# A minibinder for a plant carbonyl reductase

An arginine projected from a helix of the target, carbonyl reductase [NADPH] 2-like from Mesangiospermae, and met the starting binder through a hydrogen bond, a salt bridge and nonpolar contact. All structures and effects described here were computational: a prediction, not an assay, decided each outcome.

Target sequence: MRDANQGGSVINISSIAGLNRGQLPGGLAYASSKTALNTVMKMMAIELGPYKIKVNSISPGLFRSEITEGLMQKDWLHNIALRTIPLRTHGTSDPALTSVVRYLIHDSSEYVSGNIFIVEAGATLPGVPIFSSL

Starting binder: QRIPFPPPSEDGIAYQILVDKEGIRILVQVQALDLDDADRAALRRRALRFARRLARNLAASIAEDPRLARKNPTITVTVLR

Backbone model:
């Protein structure tokens, strides 16, 4: 049943919370599940490698999405991004996620497996609190 | 052969993108055990809207990429329990 055309790509969407980045109060279950997802990804990369299937994860940072639309105002998101994030922007599925997915789909990335791609515009690198109460 | 889906998150959403010669499948699972049925359904609807937007944007991005456009892959979204 096997043939020489086996292959593929598996891409899991995790979060920077799964890397202990950008943690928020009340996010324990979310962060824990995303951490576990990254471990599962690496185990899958080992197990699926013989089938020429590469396995990677994407860990998004601050993104405006349909999941968060009720919790985040557009102006609030822009203010945080423009003041604190090194690239001065927030993410959207296009082009931030689609560009990475497109790279991981392409055959030229066949040597890339077991990797976590952090897509956050550098948001968690400076260590500056998003909310300054001082 | 069967590609394992990662374990569902206990309080959230899992997305997986599977790519093979047949096309691209975006798998979505919502398992929020601490939500009632109405709130879980609302979360599932928002998760599906995100996945469909990702699928549309990905399709448009592929169409503009000469290295990928020749494949013209089918992109589907599937919600898992």
């Amino acid at each position: 049943m096997r043939d020489a055309n086996q292959g593929g790509s598996v891409i899991n969407i995790s979060s920077i919370a799964g890397l202990n980045r950008g943690q928020l109060p009340g996010g324990l279950a979310y962060a824990s599940s995303k951490t576990a997802l990254n471990t599962v990804m690496k185990m899958m990369a080992i197990e699926l490698g013989p089938y020429k299937i590469k396995v990677n994860s994407i860990s998004p940072g601050l993104f405006r999405s349909e999941i968060t639309e009720g919790l985040m105002q557009k102006d609030w998101l822009h203010n945080i991004a423009l003041r604190t994030i090194p690239l001065r922007t927030h993410g959207t599925s296009d082009p931030a996620l689609t560009s990475v997915v497109r790279y991981l789909i392409h055959d030229s990335s066949e040597y890339v497996s077991g990797n976590i791609f952090i897509v956050e515009a550098g948001a968690t690198l400076p260590g500056v609190p998003i909310f300054s109460s001082l | 052969q069967r590609i394992p889906f990662p374990p569902p998150s206990e309080d959230g959403i899992a997305y997986q993108i599977l790519v093979d010669k047949e096309g691209i499948r975006i798998l979505v699972q919502v398992q929020a055990l601490d939500l009632d049925d109405a709130d879980r359904a609302a979360l599932r609807r928002r998760a599906l809207r995100f996945a469909r937007r990702l699928a549309r944007n990905l399709a448009a991005s592929i169409a503009e990429d000469p290295r990928l456009a020749r494949k013209n892959p089918t992109i589907t979204v599937t919600v898992l329990r």

That arginine was target Arg102. The binder's helix ran toward it from target Glu66, while the binder's first strand paired with the backbone of target Ser9, Ile11 and Ile13. Each variant carried mutations in the parent sequence, meaning the best binder so far.

## The leading loop, paired strand and helix

The first variant changed Pro4 to Ala, Pro6 to Phe, Leu54 to Ala and Ser61 to Met. Pro6 had rested on target Leu37 and Ser61 had hydrogen-bonded to target Arg102; the other two made only glancing contacts. Predicted binding was much weaker. Met61 lay against target Thr98, Ser99 and Arg102, but the binder shifted and the other mutated positions lost contact, which may have outweighed that gain.

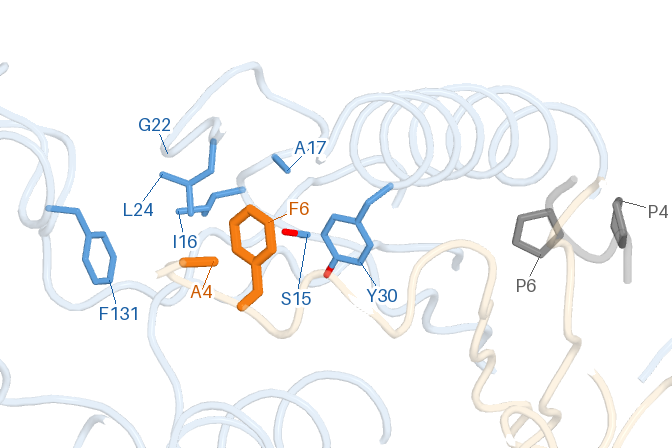
Pro6 to Phe and Pro4 to Ala, with the old binder overlaid on the new pose, old side chains gray, new ones orange, and target residues including Ile16, Leu24 and Tyr30 blue. The close-ups each come from a single predicted structure, whose polar contacts are dashed; some don't hold up in repeat predictions, and the text doesn't count them.

Asp11 to Ser was paired with Gln16 to Arg. Asp11 had no stable partner, while Gln16 touched target Val10 and hydrogen-bonded to target Asn12. The pair was predicted to be tolerated, and the parent sequence was retained. Arg16 kept both interactions and reached target Met44, suggesting that either long polar side chain could serve here.

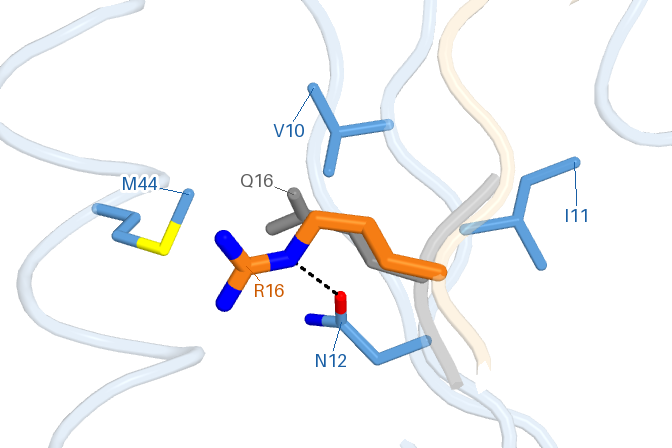
Gln16 to Arg beside target Val10, Asn12 and Met44.

Another variant combined Asp11 to Ile, Arg46 to Asp, Asn57 to Tyr and Leu68 to Gln. On the target, Arg46 had contacted Glu66 and Ile67, Asn57 had met Ser93 and Asp94, and Leu68 had covered Arg102 and His106. The calculation disfavored it. The binder moved, losing the hydrogen bond from position 57 to target Ser93 and the salt bridge from binder Arg49 to target Glu69. Asp46 may have been repelled by the nearby target glutamates.

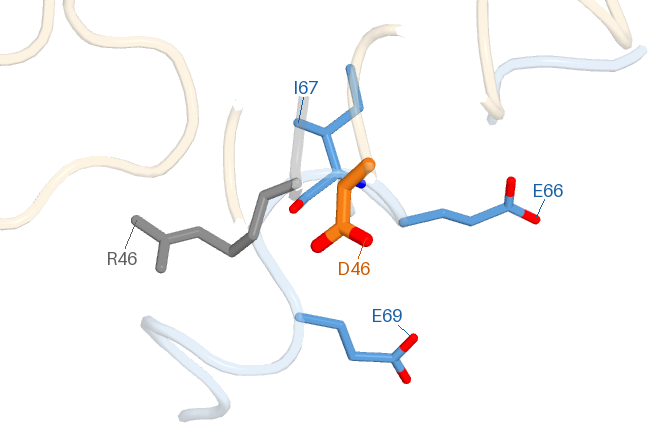
Arg46 to Asp near target Glu66, Ile67 and Glu69.

Pro6 to His and Ala47 to Leu accompanied two strand mutations, Gln16 to Tyr and Ile17 to Phe. Ile17 had paired with target Ile11 and touched target Val101, and Ala47 had grazed target Ile67. The set was predicted to be severely damaging. Phe17 preserved the pairing, but Tyr16 lost the hydrogen bond to target Asn12 and His6 left target Leu37. New contacts formed as the binder shifted, so the added bulk may have forced a poorer fit.

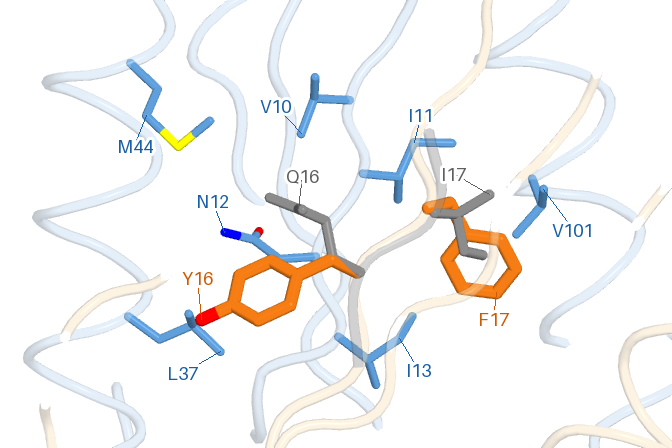
Ile17 to Phe and Gln16 to Tyr with target Ile11, Asn12, Leu37 and Val101.

Next came Pro4 to Val, Arg46 to Glu, Ala47 to Thr and Leu68 to Val, at positions that had bordered target Met44, Glu66, Ile67 and Arg102, respectively. Predicted binding was sharply reduced. Glu46 only brushed target Ile67, Val68 fell short of target Arg102, and binder Arg49 again lost its salt bridge. Charge repulsion would fit both acids tried at position 46, although neither was tested alone.

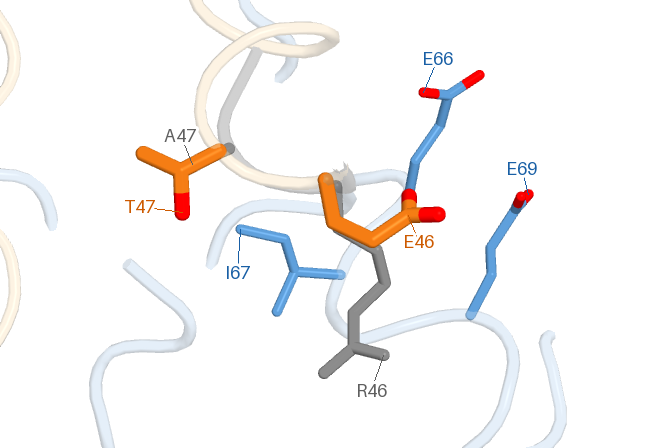
Arg46 to Glu and Ala47 to Thr facing target Glu66, Ile67 and Glu69.

Val19 to His, Ile24 to Ser, Ser61 to Trp and Arg67 to Tyr were made together. Val19 had lain against target Ser9 and Ile105, Ile24 had skimmed the latter, and Ser61 and Arg67 had met target Arg102 and His106. The mutations were predicted to destabilize the complex. Trp61 and Tyr67 found hydrogen bonds to target Asp94 and Asp107, but His19 no longer nestled against target Ser9, and binder Leu68 left target Arg102. Polar side chains perhaps suited the surface around target Ile105 poorly.

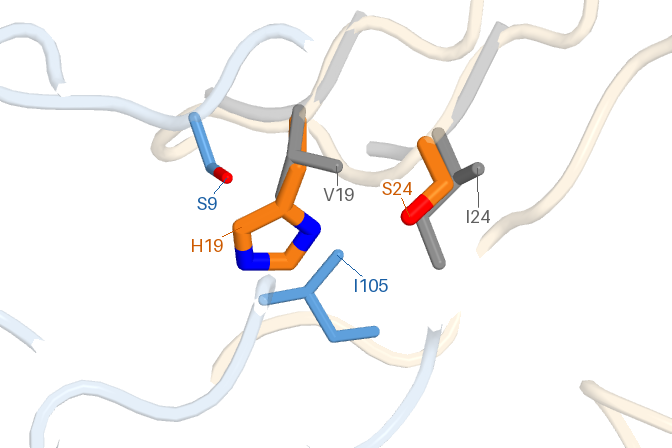
Val19 to His and Ile24 to Ser near target Ser9 and Ile105.

In the leading loop, Ile3 to Glu and Pro4 to Ala replaced residues that had touched target Leu48 and, lightly, Met44. Predicted binding was essentially unchanged, and neither mutation was kept. Both contacts vanished, while binder Arg53 gained a hydrogen bond to target Ser93 in a shifted pose. This end of the loop probably contributed little.

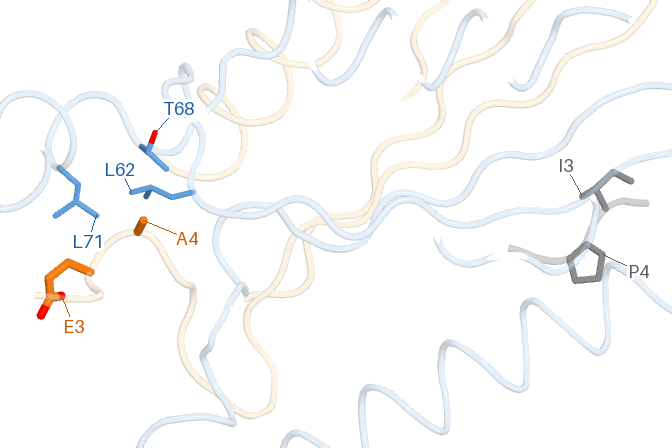
Pro4 to Ala and Ile3 to Glu, with the old binder overlaid on the new pose, near target Leu62, Thr68 and Leu71.

## The strand's side chains and the middle of the helix

Gln16 to Arg, beside target Val10 and Asn12, was then joined by Ala51 to Leu, at a helix position without lasting target contact. The calculation strongly disfavored the pair and could not place the binder reliably. Since Arg16 had been tolerated earlier, the larger Leu51 may have crowded the binder's own fold.

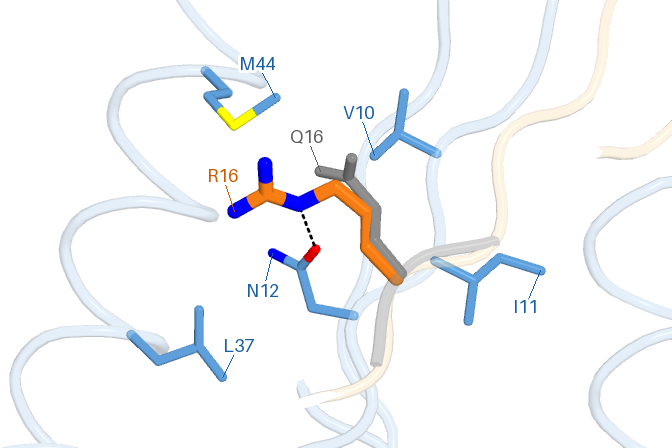
Gln16 to Arg with target Val10, Asn12, Leu37 and Met44.

Gln16 to Arg was also combined with Asn57 to Asp. Asn57 had hydrogen-bonded to target Ser93 and leaned on target Asp94. Predicted binding was stronger, and this variant became the parent sequence. Both new residues kept their predecessors' partners, while a shift settled binder Ser61 against target Arg102 and drew binder Ile17 off target Val101. These contacts did not clearly explain the gain.

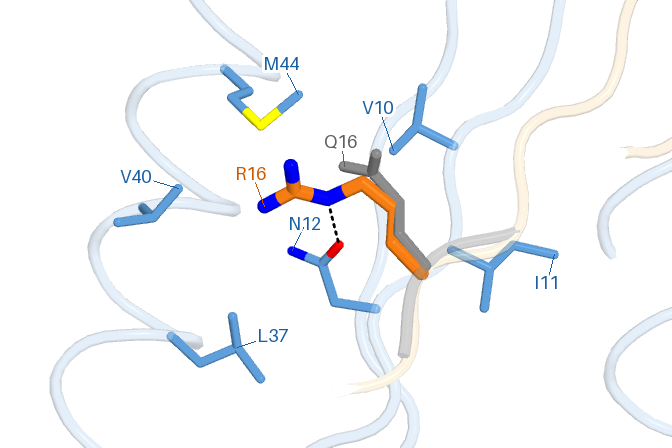
Gln16 to Arg among target Val10, Asn12, Val40 and Met44.

The new parent received Asp20 to Trp and Leu58 to Tyr. Asp20 had scarcely reached target Met1 and Gly7, whereas Leu58 sat on target Thr98 and Val101. This variant was predicted to be highly damaging, and no dependable pose emerged. Tyrosine may have been too large for the space between the helices, though the tryptophan could also have been responsible.

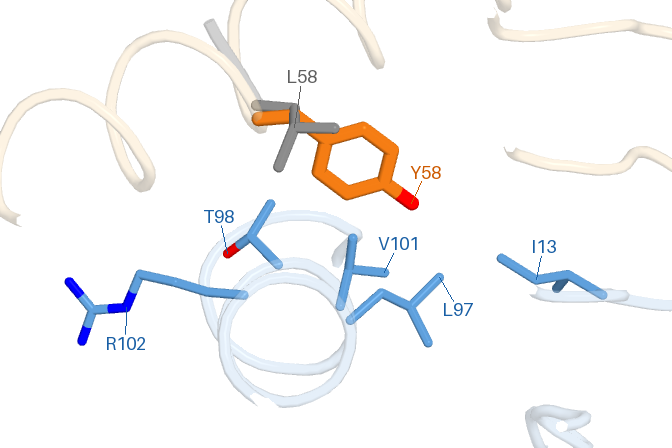
Leu58 to Tyr near target Leu97, Thr98, Val101 and Arg102.

Asp57 to Ile and Leu68 to Tyr altered the partner of target Ser93 and a residue lying across target Arg102, Ile105 and His106. Predicted binding was far weaker. The Ile57 side chain could not hydrogen-bond, Tyr68 lost target Ile105, and binder Leu58 and Ile62 slipped from target Thr98 and Arg102. The helix had apparently become less well seated.

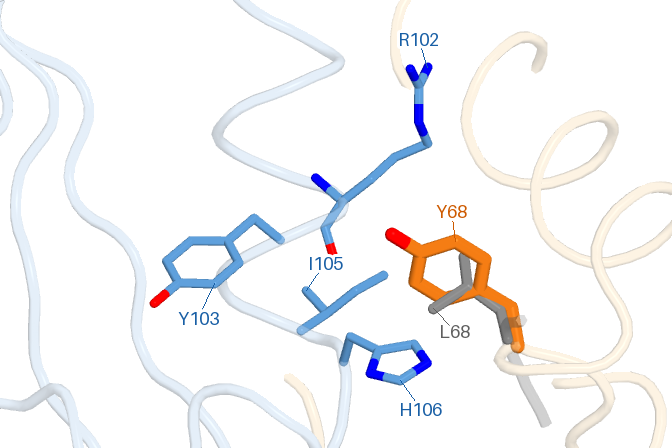
Leu68 to Tyr beside target Arg102, Ile105 and His106.

A further variant carried Ile13 to Met, Ala14 to Met, Val19 to Ile and Asp65 to Glu. Binder Ile13 had touched target Ile67, Ala14 had no regular partner, Val19 had paired with target Ser9, and Asp65 had formed the salt bridge to target Arg102. The set was predicted to destabilize the complex greatly. The binder adopted a different pose without those interactions, suggesting that side-chain shape mattered even where chemical character was conserved.

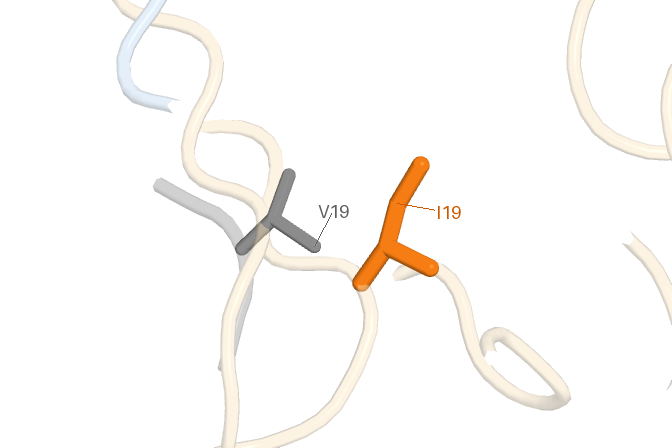
Val19 to Ile, with the old binder overlaid on the new pose and no target residue near enough to draw.

Glu10 to Asp, at a position grazing target Tyr30, was tested with Asp57 to Arg, next to target Ser93 and Asp94. Predicted binding was reduced. Asp10 met target Ala29, while Arg57 touched target Asp94 without forming a salt bridge. Loss of the hydrogen bond to target Ser93, and of contacts from binder Arg49 and Phe50 to target Glu66, may have accounted for the decline.

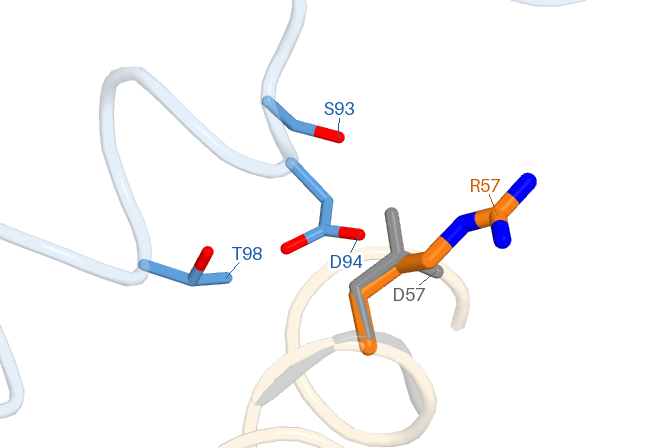
Asp57 to Arg facing target Ser93, Asp94 and Thr98.

Arg16 to Gln restored the original residue beside target Val10 and Asn12, while Leu54 to Phe enlarged a neighbor of target Leu97. The pair was predicted to be tolerated but was not carried forward. Gln16 kept both partners, and Phe54 also reached target Ser93 and Thr98. That broader contact may have been offset as binder Asp57 lost its hydrogen bond and lay close to the like charge of target Asp94.

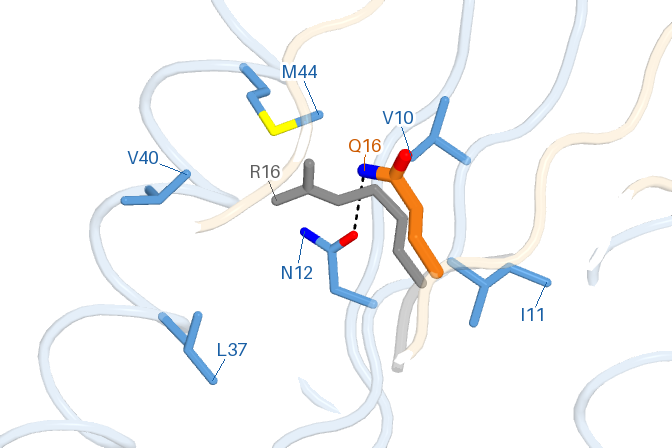
Arg16 to Gln beside target Val10, Asn12 and Met44.

## The flanking loops and neighboring positions

Pro7 to Val, Leu18 to Asn, Lys21 to Phe and Ala47 to Pro were introduced together. Leu18 had rested on target Met1 and Val10, Lys21 and Ala47 had brushed target Gln6 and Ile67, and Pro7 had no persistent contact. Predicted binding was greatly reduced, and the binder's placement became uncertain. Proline lacks the backbone hydrogen that a helix uses, so distortion was one plausible cause; removal of the nonpolar Leu18 was another.

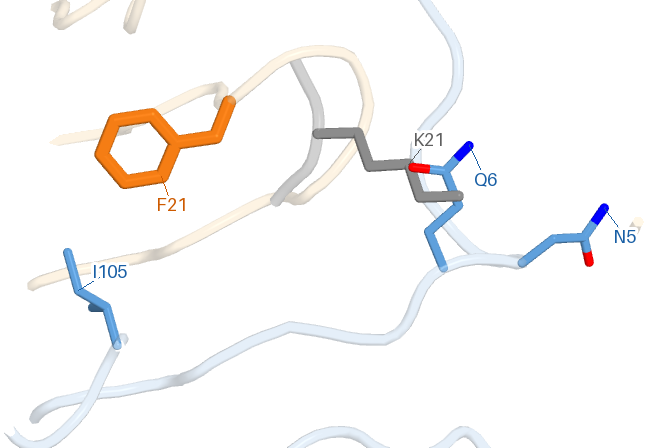
Lys21 to Phe near target Asn5, Gln6 and Ile105.

Another combination was Ala38 to Pro, Ala51 to Leu, Asp57 to Asn and Arg67 to Glu. Neither alanine had engaged the target, while Asp57 and Arg67 had hydrogen-bonded to target Ser93 and His106. It was heavily disfavored by the calculation. Asn57 lacked its hydrogen bond, and Glu67 placed a negative charge near target Asp107. Repulsion there, or internal crowding by Leu51, could have contributed.

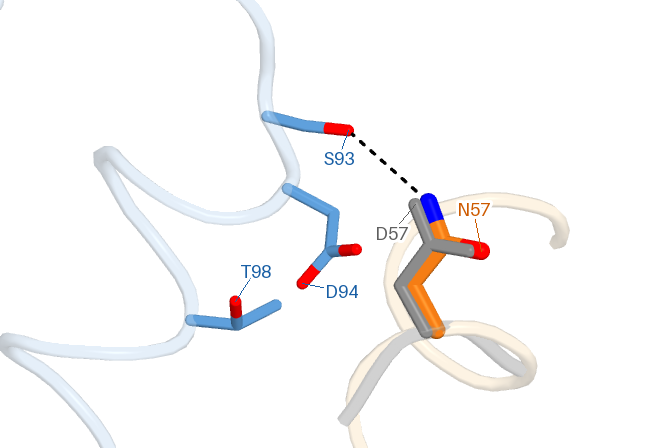
Asp57 to Asn with target Ser93, Asp94 and Thr98.

Asp11 to Ser, Ala14 to Ser and Lys21 to Ser were combined with Ala41 to Glu. Asp11 had contacted target Ala29 and Lys21 had skimmed target Gln6, while the alanines had no consistent partners. The variant was predicted to be advantageous and became the parent sequence. In a shifted pose, Ser11 met target Tyr30, Ser21 hydrogen-bonded to target Gln6, and binder Ile17 regained target Val101. Binder Ser14 made only faint contact, and Glu41 no steady contact. Small polar residues may have let the strand settle more closely, but no mutation was isolated.

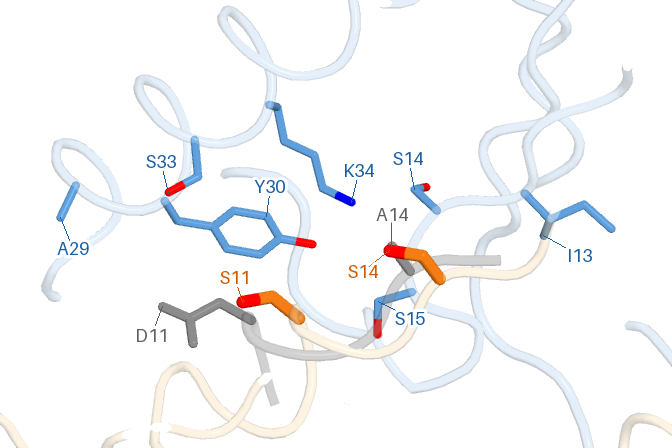
Asp11 to Ser and Ala14 to Ser near target Ile13, Ser14, Ala29 and Tyr30.

## The whole interface

That variant was the best overall, with a confidently modelled interface and stronger predicted binding than the start. It carried Ser11, Ser14, Arg16, Ser21, Glu41 and Asp57.

Final binder: QRIPFPPPSESGISYRILVDSEGIRILVQVQALDLDDADREALRRRALRFARRLARDLAASIAEDPRLARKNPTITVTVLR

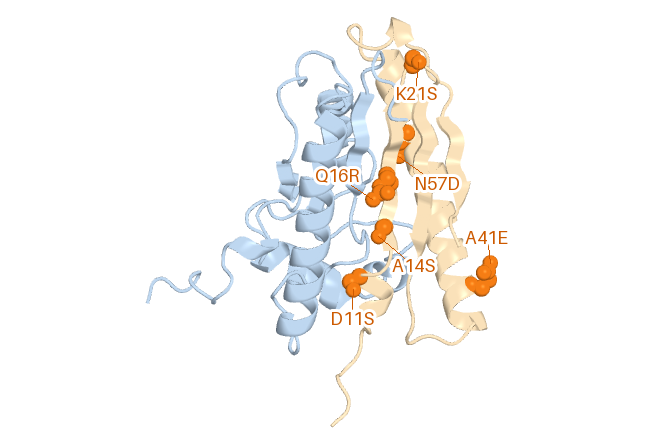
The final complex, with the target pale blue, the binder pale orange and side chains that differ from the start as orange spheres.

The predictions favored a binder strand whose Tyr15, Ile17 and Val19 paired with target Ile13, Ile11 and Ser9. They favored aliphatic side chains at binder positions 17 to 19, arginine or glutamine at 16 to hydrogen-bond with target Asn12, and, as a group, small polar residues near the strand's ends.

Along the binder's helix, the favored designs faced target Glu66 and Glu69 with arginines, laid Phe50 against target Ile16, Ile67 and Leu97, and set Leu58 on target Thr98 and Val101. Aspartate at binder position 57, hydrogen-bonded to target Ser93, was present in both improved designs. Binder Ser61, Ile62, Asp65 and Leu68 surrounded target Arg102 with a hydroxyl, a negative charge and nonpolar surface.

The predictions disfavored variants with acids at binder positions 46 or 67, near acidic target residues, and those with added bulk at 17, 19, 51, 58 or 61, proline in the helix, or a replacement for Asp57 or Leu68. Each of these mutations came with others, so their individual costs remained inferences.